Mutations of a minibinder against a DUF1048 domain-containing protein

The target was a DUF1048 domain-containing protein from Micrococcales.

Target sequence: MIMWIEKVVGGLGDKKKYREYKQRVRRLPDGYRQTARALERYLMNLGPTGNGKNLIIMLNDLADLLEQSAAAGTPLREVVGTDPADFAEEFMQNHAGGSWIRSERERLGRAIDRAEAEQRP

Starting minibinder sequence: SDEEEGAVIAAILRALLKKHEKLLLEVQEKGEGFEEVFEEFEEFKKLFYKNVEKLSDDDEDDLEFKFLILNNAFFEFKAYVEAEEEAQQ

Predicted structure:
Amino acid sequence: MIMWIEKVVGGLGDKKKYREYKQRVRRLPDGYRQTARALERYLMNLGPTGNGKNLIIMLNDLADLLEQSAAAGTPLREVVGTDPADFAEEFMQNHAGGSWIRSERERLGRAIDRAEAEQRP
Amino acid sequence: SDEEEGAVIAAILRALLKKHEKLLLEVQEKGEGFEEVFEEFEEFKKLFYKNVEKLSDDDEDDLEFKFLILNNAFFEFKAYVEAEEEAQQ
Repeated sequence: MIMWIEKVVGGLGDKKKYREYKQRVRRLPDGYRQTARALERYLMNLGPTGNGKNLIIMLNDLADLLEQSAAAGTPLREVVGTDPADFAEEFMQNHAGGSWIRSERERLGRAIDRAEAEQRP
Repeated sequence: SDEEEGAVIAAILRALLKKHEKLLLEVQEKGEGFEEVFEEFEEFKKLFYKNVEKLSDDDEDDLEFKFLILNNAFFEFKAYVEAEEEAQQ
């Protein structure tokens, strides 16, 4: 029974969409291209957005944003803000991955709460 | 040469991707041995990220796609196993 792999992988269409995404990134101007690569790696390390199809959709939407920003001449710092990790997390939440991110935020909060409780003046 | 090194690295990473795919399928069928397979995959992820920059563009695209899919499959199965263990408590 191979349902997990087949369910996630999708098929040849998903590979074509990923390859198209990578080609779009390569055509971006310098700066925007490096930003796309850094954001993709960060998003992959945050974990899944529910399934593999959501991740590929999210990456193509990222390419849309960066292509539009480059065409408009929007400075990179204006696109991603002062904290690119916050940008990436909000971007992922908008692509149906929010419950996982919320769970990780909660885990981080509890870890700090425990560390604070162990401190003494 | 750098091209020859990149091709060797690509072959190794491709074989490791297939190995870990087989391991995931096997533990899903057996219903046991999850922890060792999850731990081995985490070590593989470190190796993958360390070497991906040495690949040609074509190999990078191909192998990153395969890695993305496999990584997501591992994460979803691990979440499934954890949910099943909590339901049994």

Nothing was measured experimentally; all structures and effects on binding are computational predictions.

1. The complex carrying E64→R was predicted to be far looser than that of the baseline (the best design so far, here the starting one). Binder E64, on helix 3, had lain against target Y18 and formed a salt bridge with target K22, despite the nearby negative charge of target E40. The mutant could not be placed reliably, plausibly because arginine turned attraction to the lysine into repulsion.

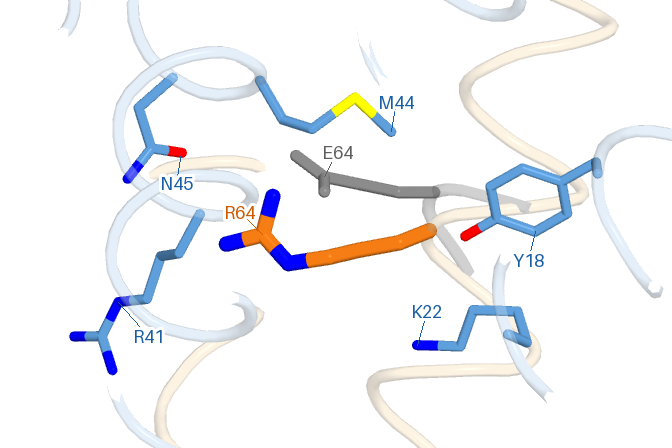
E64→R beside target Y18, K22, R41, M44 and N45, with the old side chain in gray, the new one in orange and target residues in blue. Dashes in these pictures mark polar contacts in a single prediction; some don't hold up in repeat predictions, and the text doesn't count them.

2. The computed effect of D61→K on binding was strongly negative. Binder D61, also on helix 3, had rested against target K22 and paired with target R26. No dependable binding mode emerged for the mutant, suggesting that a positive charge was poorly suited to this basic patch.

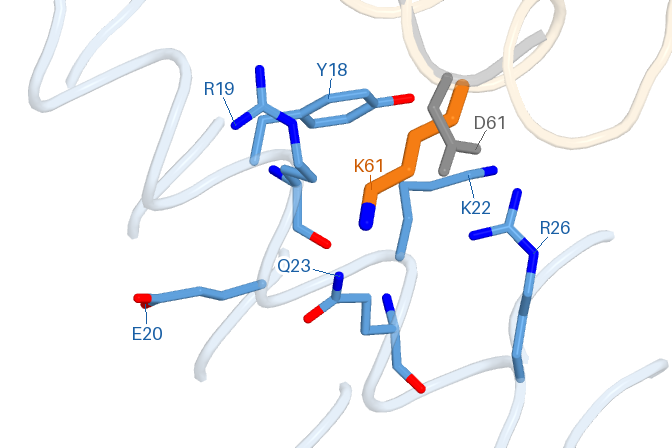
D61→K, with the mutant laid onto the earlier design's pose, near target R19, K22 and R26.

3. Once L68→I was introduced, the binder was predicted to bind more tightly, and this mutant became the baseline. The helix 3 leucine had contacted target Y18 and L55; isoleucine kept both and added target M44. The binder also repositioned, bringing its E21 against target I5. The isomer's earlier branch point may have fitted this hydrophobic surface better.

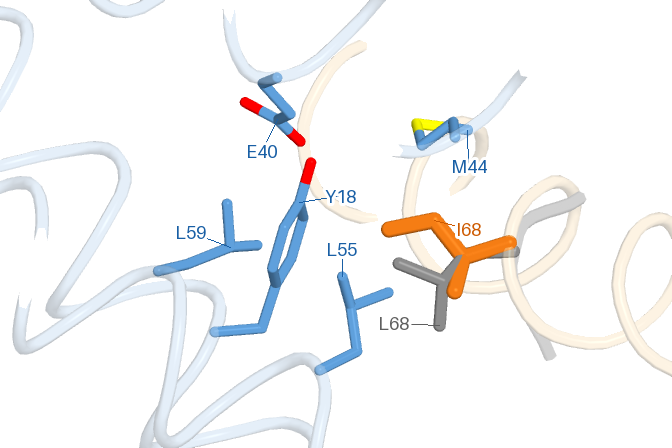
L68→I among target Y18, E40, M44, L55 and L59.

4. With Y80→F, the modelled complex was about as tight as the baseline, and the mutation was not kept. Neither ring held a consistent target contact from this late position in helix 3, so the tyrosine hydroxyl probably had little to contribute. The contact between binder E21 and target I5 disappeared without evident cost.

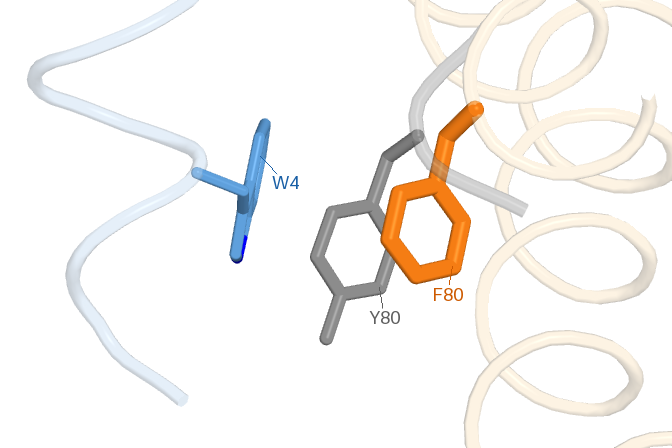
Y80→F, shown with target W4.

5. The computed effect of A83→V was flat, leaving the baseline unchanged. The alanine, near the end of helix 3, had only grazed target R107, and valine found no regular partner. Binder E60 gained a salt bridge with target R37, while binder E21, Q28 and F75 lost contact with target I5, W4 and W100, respectively. Position 83 appeared to lie outside the useful interface.

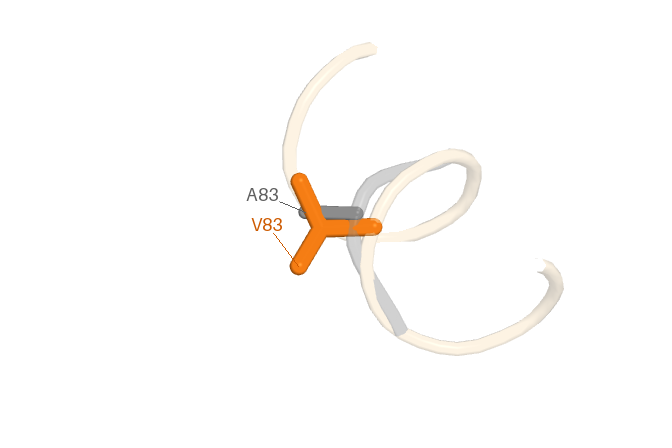
A83→V, with the old binder laid onto the new pose and no target residue close enough to be drawn.

6. On introduction of D61→E, the binder was expected to bind far more weakly, and the mutant was discarded. The aspartate had lain against target R19 and K22 while forming its salt bridge with target R26. Glutamate preserved the charge, yet yielded no trustworthy model of the complex. The carboxylate apparently also had to sit at the right distance from the backbone.

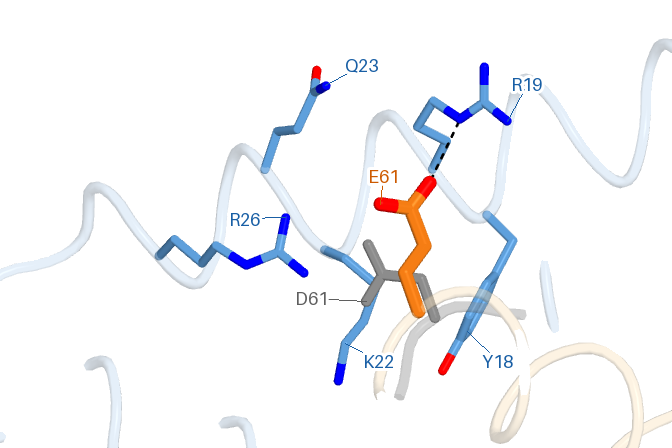
D61→E near target Y18, R19, K22 and R26.

7. The complex bearing Y49→F was predicted to be tighter, and the mutation was carried forward. On binder helix 2, tyrosine had contacted only target R41 in the baseline, whereas phenylalanine also reached target M44 and N45. Without a hydroxyl to accommodate, the ring may have settled more closely against them. The gain came despite the loss of the links from binder Q28 to target W4, binder K45 to target N45, and binder E60 to target R26.

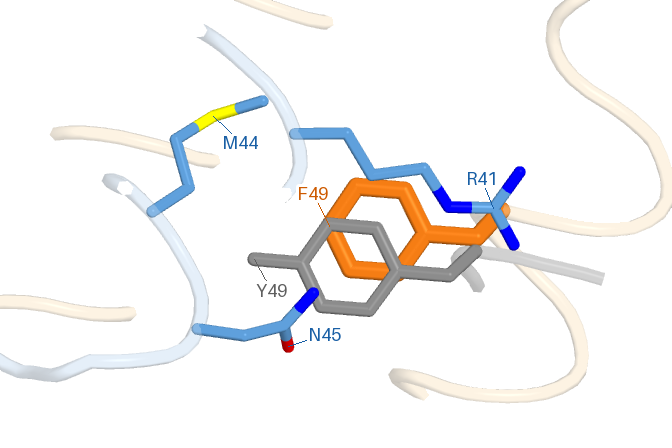
Y49→F against target R41, M44 and N45.

8. For F67→E, the computed outcome was sharply negative for binding. The helix 3 phenylalanine had merely brushed target M44, yet the mutant could not be positioned with any certainty. So light a contact did not explain the size of the loss. The ring may have supported the binder's own fold, or a charge may have been unwelcome beside the methionine.

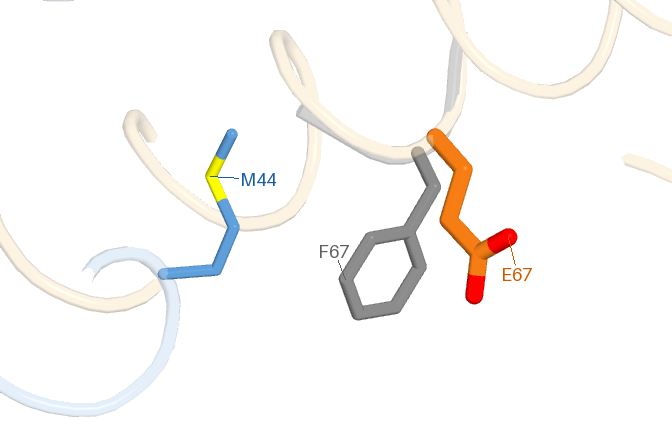
F67→E beside target M44.

9. Once I69→F was introduced, the binder became tighter in the model and replaced the baseline. Isoleucine had touched only target V9, but the ring spread from helix 3 across target V8, V9, G10, D14, G52 and I56. Glycines leave the backbone exposed, which probably made room for a broad, flat side chain. Binder E21 and Q28 came against target V8 and W4, and binder N72 hydrogen-bonded to the backbone of target N51. Binder D57 lost its backbone hydrogen bond with target R26, and binder A73 left target I5.

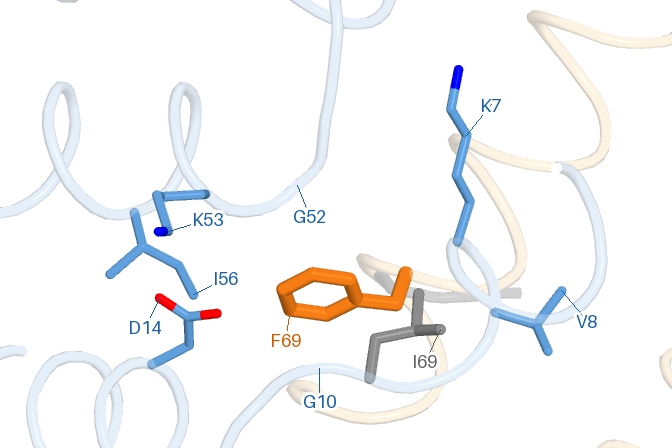
I69→F among target V8, G10, D14, G52 and I56.

10. The complex formed with E76→Y was predicted to be looser than the baseline. The helix 3 glutamate had lain along target K7 and formed a salt bridge with it. Tyrosine instead contacted target W4, P48 and G50 and hydrogen-bonded to the G50 backbone. Elsewhere, binder D58 paired with target R19, and binder A79 and Y80 met target W100 and M1. These additions seemingly did not compensate for the lost charge pair, and the glutamate was retained.

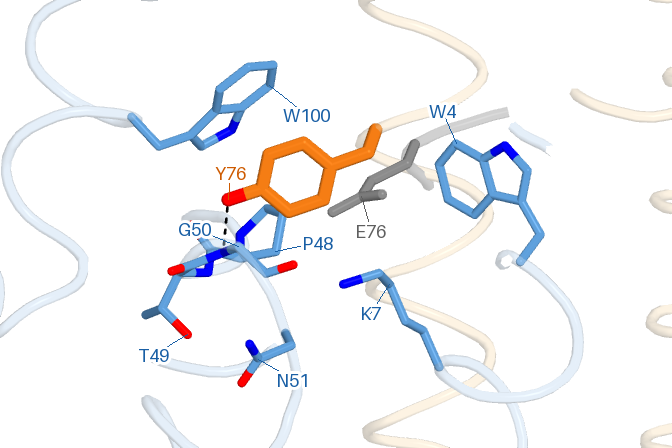
E76→Y near target W4, K7, P48 and G50.

11. The computed outcome of A79→V was neutral for binding, and the baseline stood. The alanine, late in helix 3, had made only glancing contact with target W100, and valine made none that persisted. As at position 83, the added hydrophobic bulk appeared to have nothing to bury itself against.

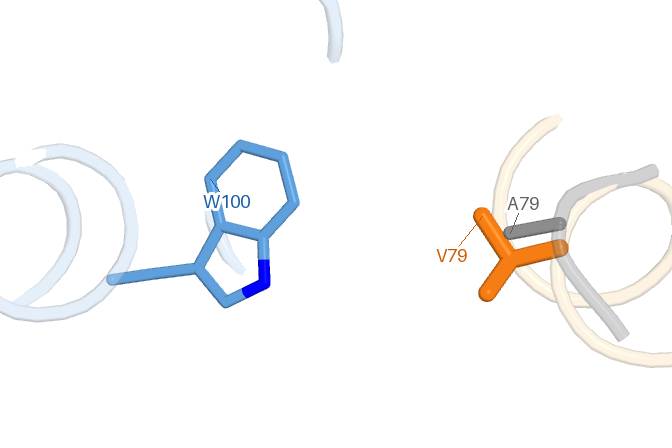
A79→V, shown with target W100.

12. With Q28→M, E53→D and D62→E introduced together, the binder was predicted to bind more tightly, and all three were kept. On helix 1, methionine preserved the contact with target W4, offering the indole a less polar partner. Position 53, on helix 2, had no stable contact before or after. On helix 3, position 62 gave up its salt bridge with target K15, but binder K66 also ceased to sit near that like charge. Binder F69 reached target K53, and binder N72 exchanged its contacts with target P48 and the N51 backbone for hydrogen bonds to the side chain and backbone of target T49. The gain could not be assigned to any single mutation.

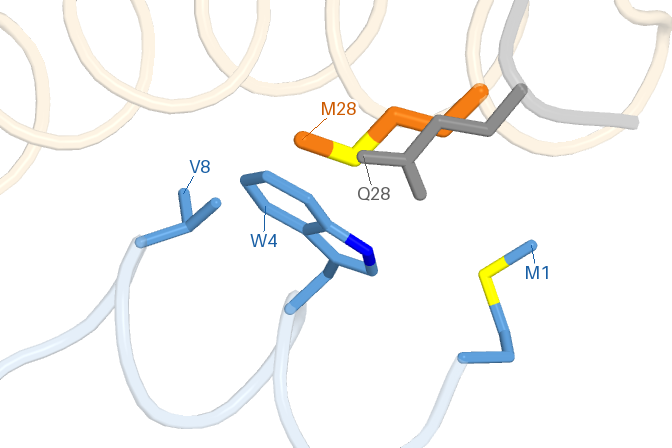
Q28→M near target M1, W4 and V8.

13. The complex carrying E60→L was expected to be much looser than the baseline. Binder E60, on helix 3, had formed a salt bridge with target K22, which leucine could not replace, and no reliable arrangement was found for the mutant. A nonpolar side chain was presumably a poor match for this charged surface.

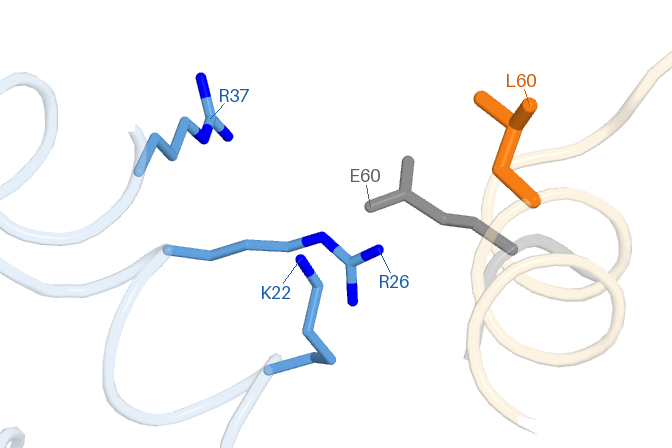
E60→L near target K22, R26 and R37.

14. The computed effect of F77→L was negative, so the helix 3 phenylalanine stayed. Both side chains contacted target W4, but the smaller, nonaromatic leucine may have covered the indole less well. Nearby, binder N72 lost its hydrogen bond to the side chain of target T49, and binder F75 and E76 left target N45 and P48. New links from binder D53, D57 and F75 to target R41, R26 and W100, respectively, did not restore the predicted binding.

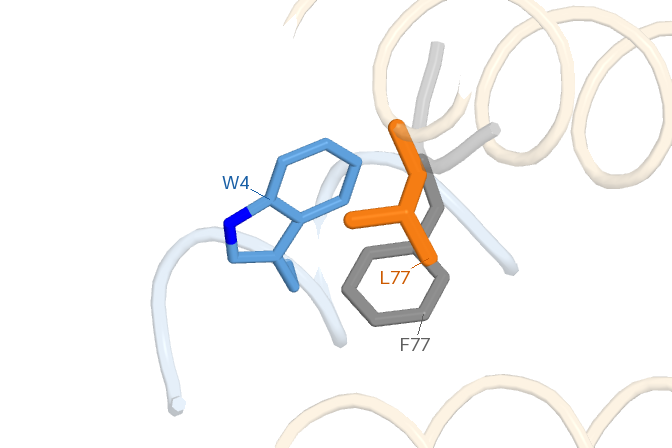
F77→L beside target W4.

15. Once E21→D, F65→N and E76→L were introduced, the binder was predicted to be far weaker and could no longer be placed dependably. Binder E21, on helix 1, had touched target V8. Binder F65, on helix 3, had covered target G10, D14, K15, Y18 and I56. Binder E76 had paired with target K7, lain against target W4, P48 and G50, and hydrogen-bonded to the backbone of target T49 and G50. Losing the large ring or the carboxylate could each have been costly, but the effects were not separable, and none of the mutations was kept.

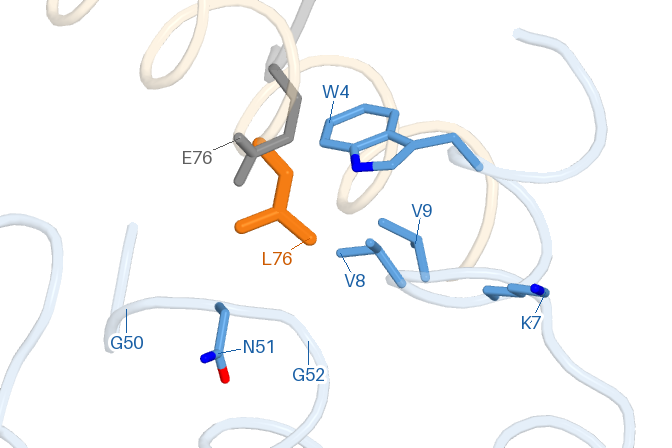
E76→L near target W4, K7, V8 and G50.

16. The complex bearing D61→E, now tested in the updated baseline, was predicted to be looser. Aspartate had bridged target R19 and R26 while resting against target K22. Glutamate kept the R19 salt bridge and lay against target Y18 and R19, but lost R26 and K22. Binder D53 paired with target R37, while binder K45 and F75 lost hold of target N45. The penalty was smaller than in mutant 6, but again suggested that the shorter acid fitted better, and it was retained.

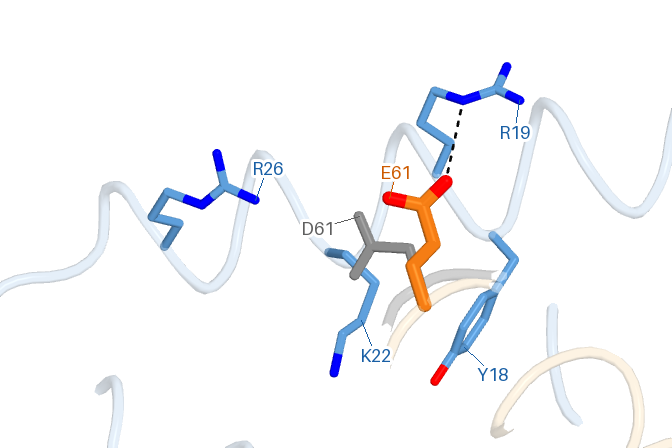
D61→E among target Y18, R19, K22 and R26.

17. The computed outcome of D58→G, F65→I and F67→M, all on helix 3, was strongly negative. Glycine removed a faint contact with target R19 and may have destabilized the helix. Isoleucine kept target K15, Y18 and I56 but no longer reached G10 or D14, while methionine still contacted target M44. Binder I68, F69 and F75 lost target G52, K53 and N45, respectively. Reduced coverage at position 65 was a plausible cause, though no mutant isolated it.

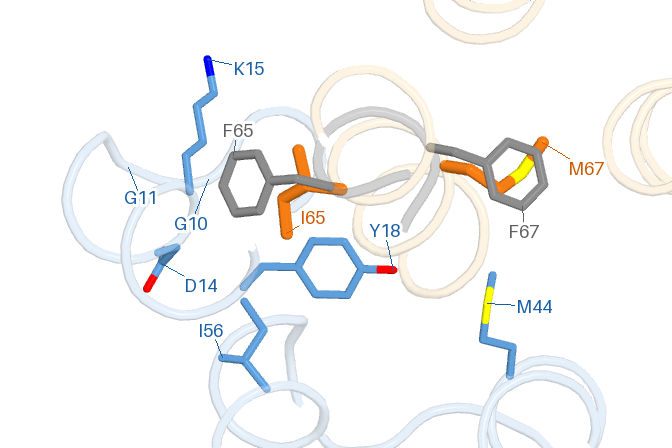
F65→I and F67→M near target G10, D14, K15, Y18, M44 and I56.

The best design overall was mutant 12, which combined Q28→M, Y49→F, E53→D, D62→E, L68→I and I69→F. Its interface was modelled with confidence, and it was predicted to bind far better than the starting design.

Final minibinder sequence: SDEEEGAVIAAILRALLKKHEKLLLEVMEKGEGFEEVFEEFEEFKKLFFKNVDKLSDDDEDELEFKFIFLNNAFFEFKAYVEAEEEAQQ

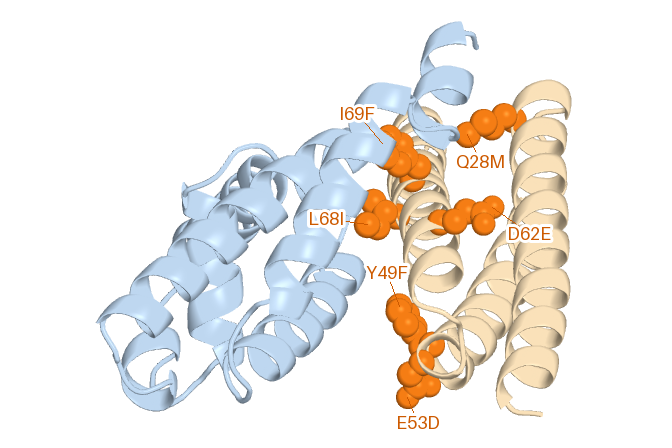
The whole final complex, with the target in pale blue, the binder in pale orange and the side chains that differ from the start as orange spheres.

The predictions favored an interface carried mainly by binder helix 3, with acids facing the target's basic residues. Binder E60 and E64 paired with target K22, and binder D61 with target R19 and R26, where aspartate was preferred to glutamate. Binder E76 paired with target K7 and, alongside binder N72, hydrogen-bonded to the target loop around T49.

Between these charged sites, the predictions favored closely fitted hydrophobic side chains: binder I68 against target Y18, M44 and L55, binder F69 over target V9, G10, G52 and I56, and binder F49 against target R41 and M44. Phenylalanine was also preferred at binder position 77, beside target W4, and at position 67, beside target M44. The support for binder F65 and M28 was less direct, since they were changed only in combinations.

The changes to avoid, on these predictions, were reversing or removing the interface acids, lengthening binder D61, placing an acid at position 67, and shrinking the aromatic side chains. Conservative changes at binder positions 79, 80 and 83 offered no predicted benefit.